Student: What surface does the binder cover? The target is a zinc ribbon domain-containing protein from Chloroflexota, possibly just one domain of it, and the binder is an antibody Fv.

Target: MVKVRCFKCGNAFQLTEQYIANELAAQGIDGKPSHYVAECPQCRQANKVSLKRVRLPEPESAEGQEGQEA

Starting binder: VH: EVQLQQSGAELVRPGSSVKISCKGSGYTFTDGNMNWVKQRPGQGLEWIGQILPRSGNTNYNGKFKGKATLTADKSSSTAYMQLSSLTSEDSAVYFCASIIYTEEDIRAFWGQGTSVTVSS VL: DIVLTQSPASLTVSLGQRATISCRASESLSINDLDLLHWYQQKPGQPPKLLIYRASNLASGIPARFSGSGSRTDFTLTINPVEADDVATYYCQQNEDFPYTFGGGTKLEIK

Tutor: The site spans short strands and the loops that carry the target's paired cysteines. Every structure and outcome here is computed, with no laboratory measurement behind it. H: and L: mark the binder's heavy and light chains, each numbered sequentially, and residues without a prefix are the target's. The template is the best design so far, initially the starting binder, which has no reliable predicted placement on the target.

Student: Verdict on H:Leu52→Val, H:Asn57→Arg and L:Asn95→Tyr?

Tutor: Detrimental, as predicted. These shorten one side chain and add a positive charge in CDR-H2, and put a ring in CDR-L3. Neither design docks convincingly, so contacts cannot explain it. The template stays.

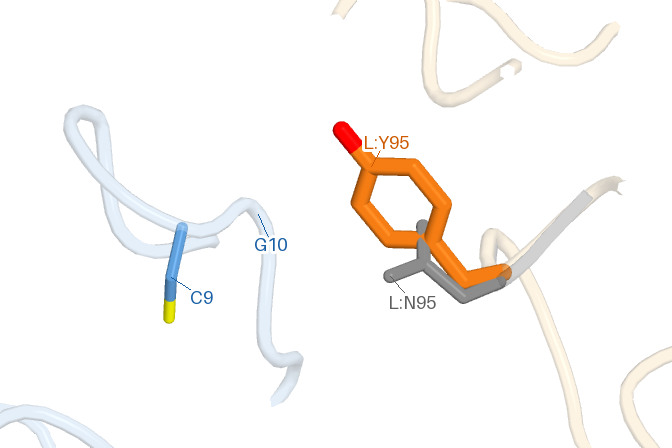
L:Asn95→Tyr near Cys9 and Gly10, with the old binder overlaid on the new pose, the old side chain gray, the new orange and target residues blue. Throughout, dashed lines are the polar contacts of just the one model drawn; the text follows the consensus of the predictions, so the two can differ.

Student: Are L:Ile31→Leu and L:Tyr100→Val bad news for binding?

Tutor: Yes, the prediction is worse. A branch moves in CDR-L1 and an aromatic ring leaves CDR-L3, with the placement still uncertain. Neither change is kept.

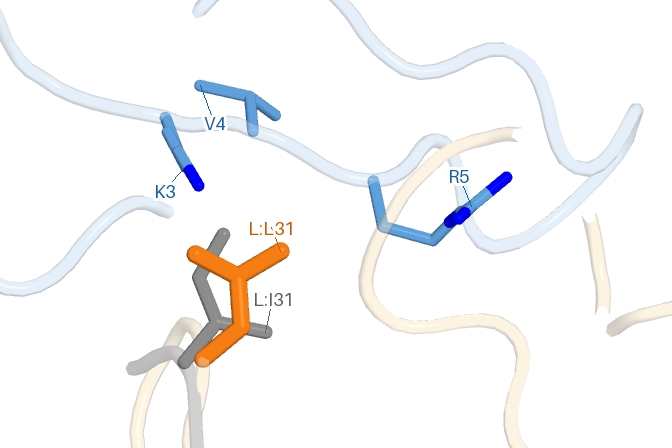
L:Ile31→Leu in overlay, with Lys3, Val4 and Arg5.

Student: Tell me whether H:Ile99→Val with L:Leu34→Ile binds better or worse than the template.

Tutor: Worse, by prediction. These conservative hydrophobic swaps in CDR-H3 and CDR-L1 yield no dependable interface to interpret, and both are dropped.

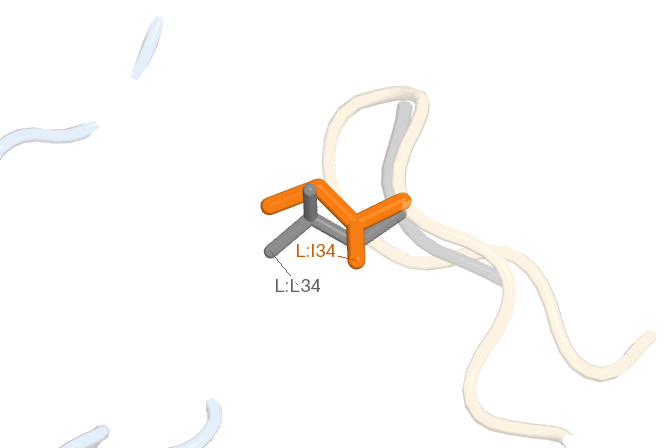
L:Leu34→Ile in overlay, with no target residue close enough to draw.

Student: Verdict on H:Arg54→Gln, L:Leu36→Phe and L:Arg54→Lys?

Tutor: Predicted to be detrimental. CDR-H2 loses a charge, CDR-L1 gains a ring and CDR-L2 trades one basic residue for another. The pose remains unresolved, and the template stands.

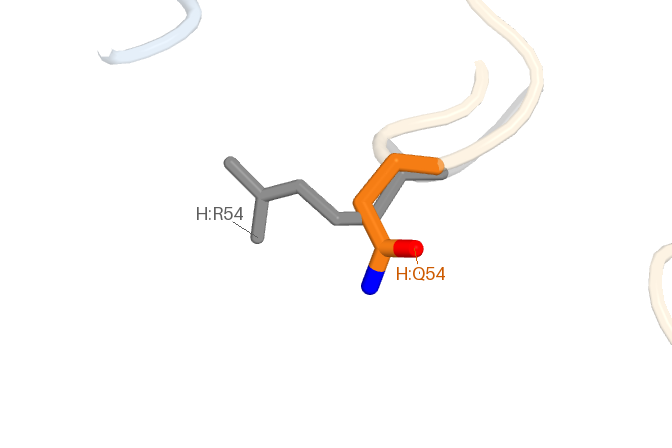
H:Arg54→Gln in overlay, with no target residue within drawing range.

Student: Do H:Leu52→Tyr and H:Glu103→Tyr spell trouble?

Tutor: Yes, computed binding weakens. Tyrosines are common in antibody interfaces, but adding them to CDR-H2 and CDR-H3 does not settle this binder. Both are discarded.

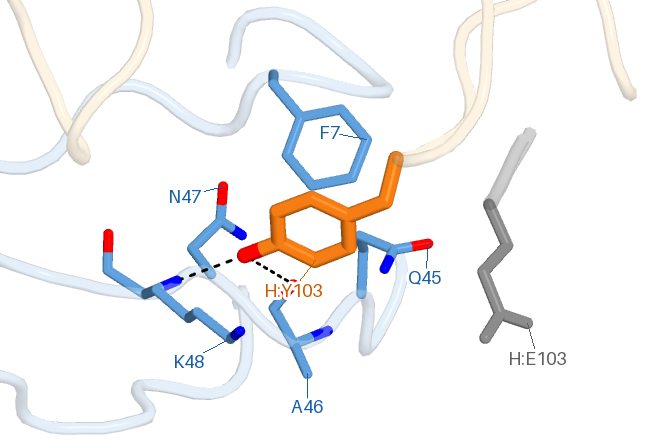
H:Glu103→Tyr in overlay, with Phe7 and the stretch from Gln45 to Lys48.

Student: Better or worse with H:Asn59→Gly and L:Tyr100→Lys?

Tutor: Worse in the model. CDR-H2 loses a side chain and CDR-L3 exchanges a ring for a charge. With no trustworthy pose, the cause is unclear. The template holds.

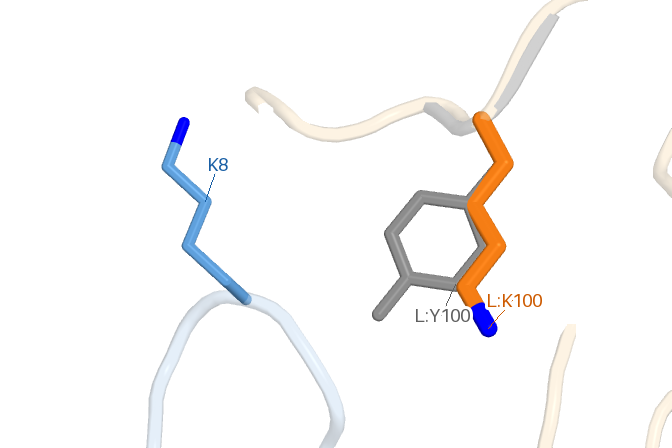
L:Tyr100→Lys in overlay, with Lys8.

Student: Verdict on H:Glu103→Ile and L:Leu36→Tyr?

Tutor: Detrimental, says the prediction. An acid in CDR-H3 turns hydrophobic and CDR-L1 grows bulkier, but docking stays doubtful. The starting binder remains the template.

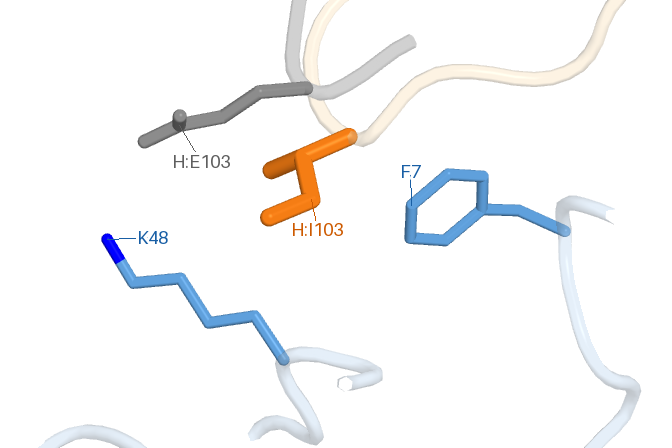
H:Glu103→Ile in overlay, with Phe7 and Lys48.

Student: Are L:Ile31→Met and L:Asn95→Val bad news?

Tutor: No, they are very good news: predicted binding is far better, and a definite pose appears. L:Met31 in CDR-L1 rests against Cys9 and Gln42. L:Val95 in CDR-L3 lies against Lys8 and hydrogen bonds to it through its own backbone.

Flexible methionine may fit where the two cysteine loops meet, while valine may suit the hydrocarbon stem of lysine. The changes arrive together, so neither earns the credit alone. This variant becomes the template.

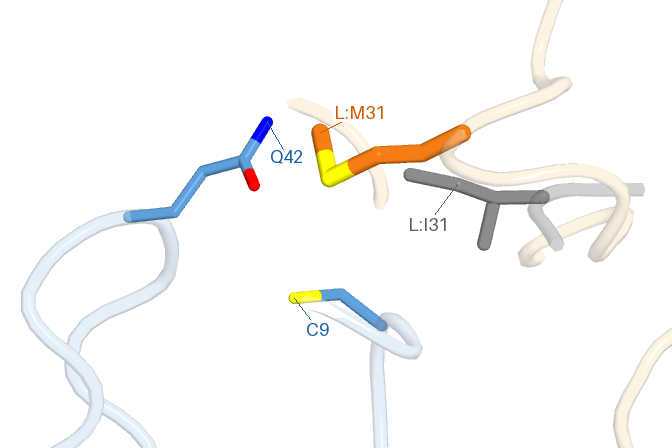
L:Ile31→Met beside Cys9 and Gln42.

Student: On that template, do H:Leu52→Val and H:Asn57→Arg leave binding better or worse?

Tutor: Worse, as modelled. H:Val52 still touches Glu39, as the leucine does. H:Arg57 replaces the asparagine's hydrogen bond to Glu39 with a salt bridge, but also brings its positive charge close to Arg44, and repulsion may offset the attraction.

Elsewhere, CDR-H3 gains contact with Lys48, while H:Arg54 loses Glu23 and Gln27, and L:Met31 loses Gln42. Neither change is kept.

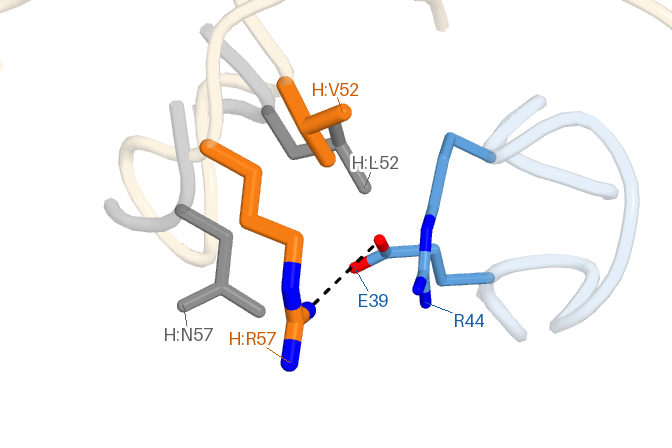
H:Asn57→Arg and H:Leu52→Val with Glu39 and Arg44.

Student: Verdict on H:Leu52→Val and H:Asn57→Arg together with L:Asn32→His?

Tutor: Detrimental in the prediction. H:Arg57 again pairs with Glu39 while crowding Arg44, and H:Val52 only grazes both. L:His32 keeps the asparagine's contact with Gly10 and hydrogen bond to Gln42, and reaches Arg5 and Asn11, but gives up the bond to the Cys9 backbone. Those extra contacts do not rescue the CDR-H2 pair, so the template stays.

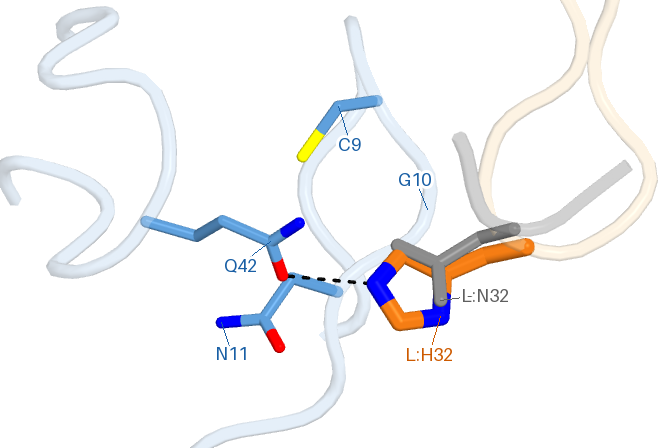
L:Asn32→His among Cys9, Gly10, Asn11 and Gln42.

Student: Do H:Arg54→Glu, L:Asn32→Gln and L:Tyr100→Phe hurt?

Tutor: Yes, badly: predicted binding is far worse and the pose is no longer credible. In the template, H:Arg54 forms a salt bridge with Glu23, touches Gln27 and Val37, and bonds to the Val37 backbone. Glutamate there might be repelled by Glu23.

Glutamine may be too long to reproduce the bonds from L:Asn32 to Cys9 and Gln42, and phenylalanine lacks the hydroxyl that L:Tyr100 offers Lys8. Any of these could matter, and all are dropped.

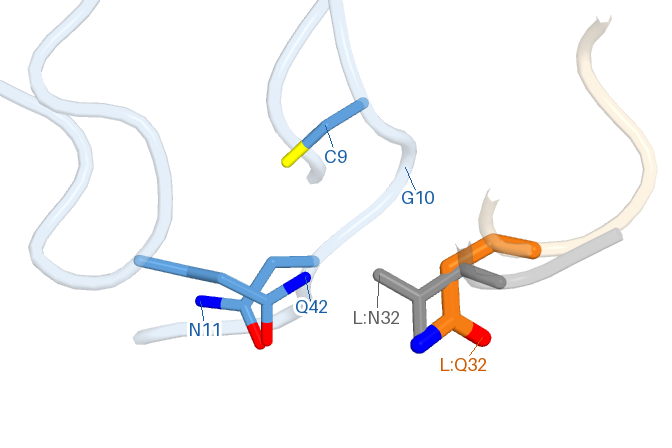
L:Asn32→Gln with Cys9, Gly10, Asn11 and Gln42.

Student: Tell me whether H:Asp31→Glu with H:Leu52→Val comes out better or worse.

Tutor: Worse, computationally. H:Glu31 in CDR-H1 preserves the aspartate's packing and salt bridge with Lys48. H:Val52 only skims Glu39 and Arg44, H:Asn57 loses its bond to Glu39, and L:Phe98 comes off Arg44. Valine may be too short here, though it is never tested alone. The template is unchanged.

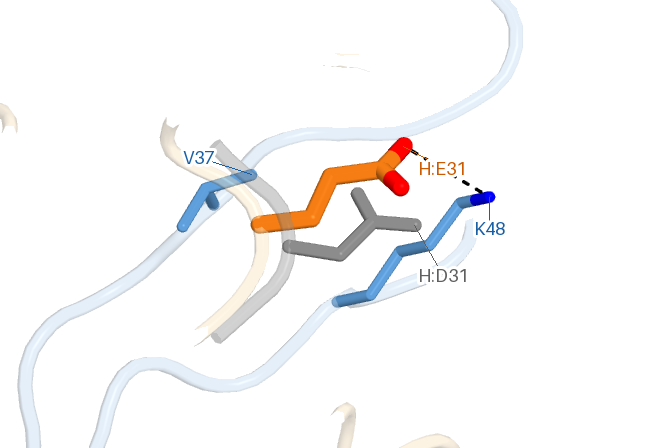
H:Asp31→Glu with Val37 and Lys48.

Student: Verdict on H:Tyr101→His, H:Thr102→Ser and L:Met31→Val?

Tutor: Strongly detrimental by prediction, and the binder loses its defined placement. In the template, H:Tyr101 spreads across Phe7, Lys8 and Gln45, H:Thr102 brushes Phe7, and L:Met31 meets Cys9 and Gln42. Every replacement is smaller, so lost packing is a plausible cause. None goes forward.

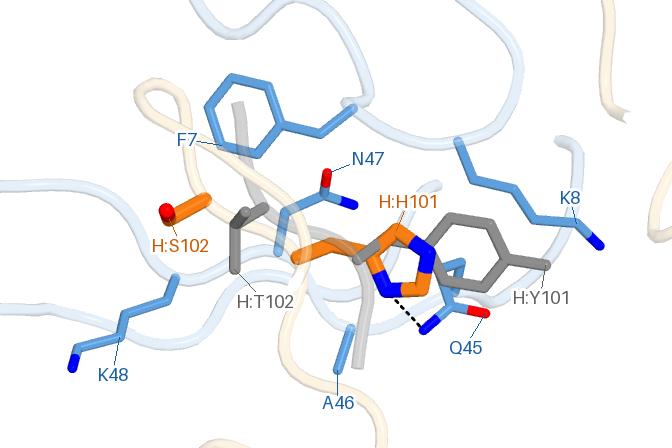
H:Tyr101→His and H:Thr102→Ser with Phe7, Lys8, Gln45 and Lys48.

Student: Are L:Leu36→Gln and L:Phe98→Tyr bad news?

Tutor: Yes, binding is expected to weaken. The leucine lies against Lys8 and Cys9, whereas L:Gln36 keeps Lys8, bonds to its backbone and leaves Cys9. L:Tyr98 bonds to the Cys43 backbone but gives up the phenylalanine's contact with Arg44. The new hydrogen bonds may not repay the lost packing in this combination. The template stands.

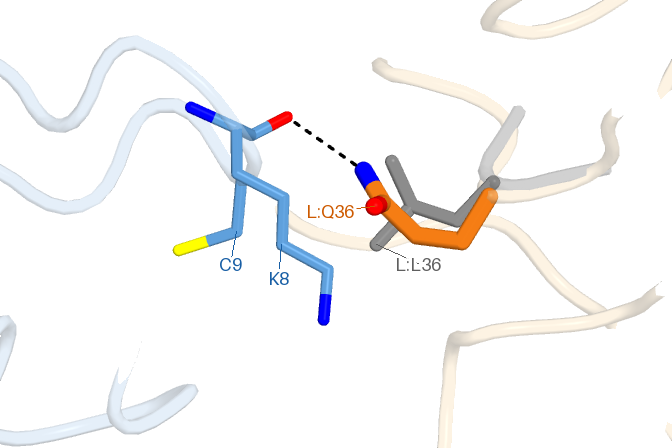
L:Leu36→Gln beside Lys8 and Cys9.

Student: Better or worse with H:Asp31→Glu, H:Arg54→Val and L:Leu36→Gln?

Tutor: Far better, as predicted. H:Glu31 keeps the Lys48 salt bridge and also reaches Val37. H:Val54 gives up the arginine's polar bonds and its contact with Gln27, and simply sits against Val37, a hydrophobic match. L:Gln36 bonds to both the backbone and side chain of Lys8 while retaining contact with Cys9.

Nearby, H:Asn33 and H:Leu52 settle against Ala46, and H:Gln50 bonds to Gln45. Hydrogen bonds from H:Asn33 to Arg44, H:Ile99 to Gln45 and L:Tyr100 to Lys8 disappear.

H:Glu31 and L:Gln36 each appear in an earlier losing variant, so context seems to matter. H:Val54 may let the heavy chain seat more closely, but nothing isolates its effect. All three enter the new template.

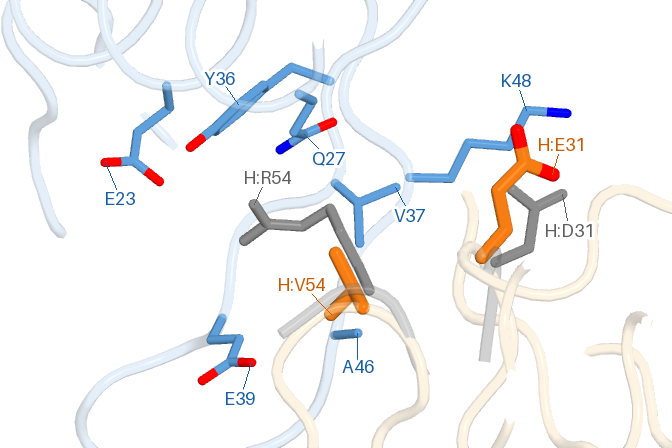
H:Arg54→Val and H:Asp31→Glu with Glu23, Gln27, Val37 and Lys48.

Student: Verdict on H:Val54→Ala, H:Thr102→Tyr and L:Val95→Leu?

Tutor: Heavily detrimental in the model. H:Ala54 still touches Val37, and L:Leu95 retains the valine's contacts with Lys8. H:Tyr102, however, leaves Lys48, which the threonine touches, and only brushes Phe7.

The backbone bond between H:Tyr101 and Lys48 also goes, as do the links from H:Gln50 to Gln45 and H:Asn33's packing against Ala46. The bulky ring may push CDR-H3 off the strand, although the other changes could contribute. The template stays.

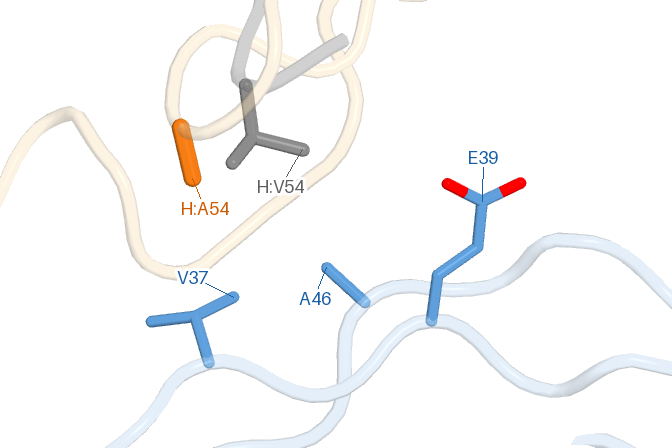
H:Val54→Ala with Val37, Glu39 and Ala46.

Student: Do H:Asn33→Val, H:Ser55→His and L:Leu34→Met harm binding?

Tutor: Yes, the predicted loss is large. H:Val33 still lies against Gln45 and Ala46, but cannot make the asparagine's side-chain bond to the Ala46 backbone. H:His55 bonds to Glu39, which the serine hardly reaches, and L:Met34 touches Cys9 as the leucine does.

Again H:Gln50 lets go of Gln45, and H:Tyr101 and H:Thr102 lose their hold on Lys48. This suggests that the grip along that strand matters more than an added bond to Glu39. The changes are dropped.

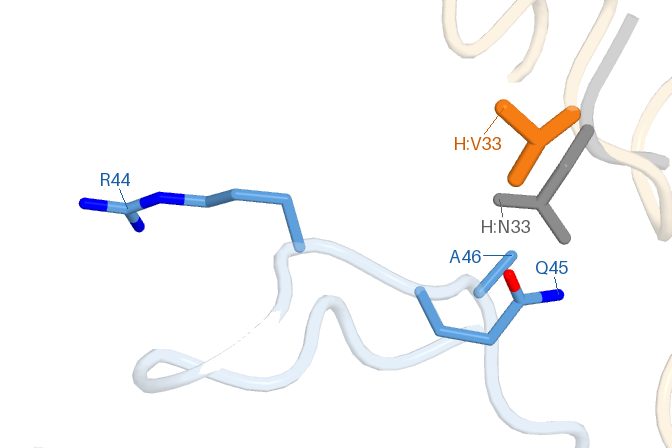
H:Asn33→Val with Arg44, Gln45 and Ala46.

Student: Which design is best overall?

Tutor: The one carrying H:Asp31→Glu, H:Arg54→Val, L:Ile31→Met, L:Leu36→Gln and L:Asn95→Val. It is predicted to bind far better than the start, with a confidently modelled interface.

Final binder: VH: EVQLQQSGAELVRPGSSVKISCKGSGYTFTEGNMNWVKQRPGQGLEWIGQILPVSGNTNYNGKFKGKATLTADKSSSTAYMQLSSLTSEDSAVYFCASIIYTEEDIRAFWGQGTSVTVSS VL: DIVLTQSPASLTVSLGQRATISCRASESLSMNDLDQLHWYQQKPGQPPKLLIYRASNLASGIPARFSGSGSRTDFTLTINPVEADDVATYYCQQVEDFPYTFGGGTKLEIK

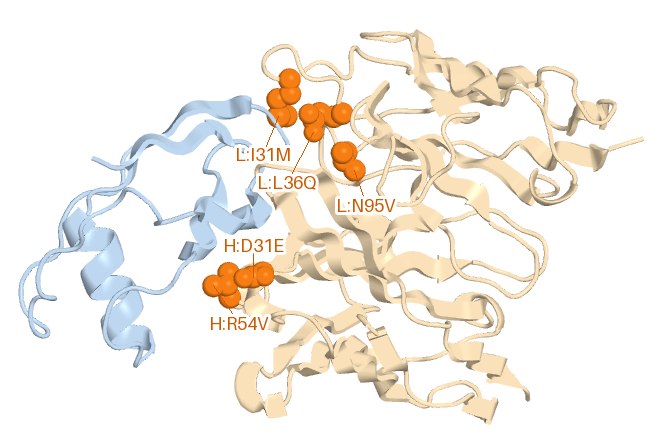
The final complex, with the target pale blue, the binder pale orange and side chains that differ from the start as orange spheres.

Student: What does this target want from a binder?

Tutor: The predictions favor a grip on two neighboring areas, though the changes come in groups and individual preferences remain inferences. Around Lys8, Cys9 and Gln42, they favor flexible hydrophobic reach from L:Met31, compact packing from L:Val95, and amides at L:Asn32 and L:Gln36 that bond to exposed backbone.

Along the strand from Gln45 to Lys48, they favor amides at H:Asn33 and H:Gln50, an aromatic H:Tyr101 pairing backbone to backbone with Lys48, a small H:Thr102, and an acidic H:Glu31 for the lysine's charge. Alongside, H:Val54 covers Val37, H:Leu52 and neutral H:Asn57 meet Glu39, and L:Phe98 rests against Arg44.

The predictions argue against positive charge at H:57 near Arg44, an acid at H:54, a large ring at H:102, and shorter side chains at H:52, H:101 or L:31. They also discourage counting on a new hydrogen bond or salt bridge when it comes at the cost of the surrounding fit.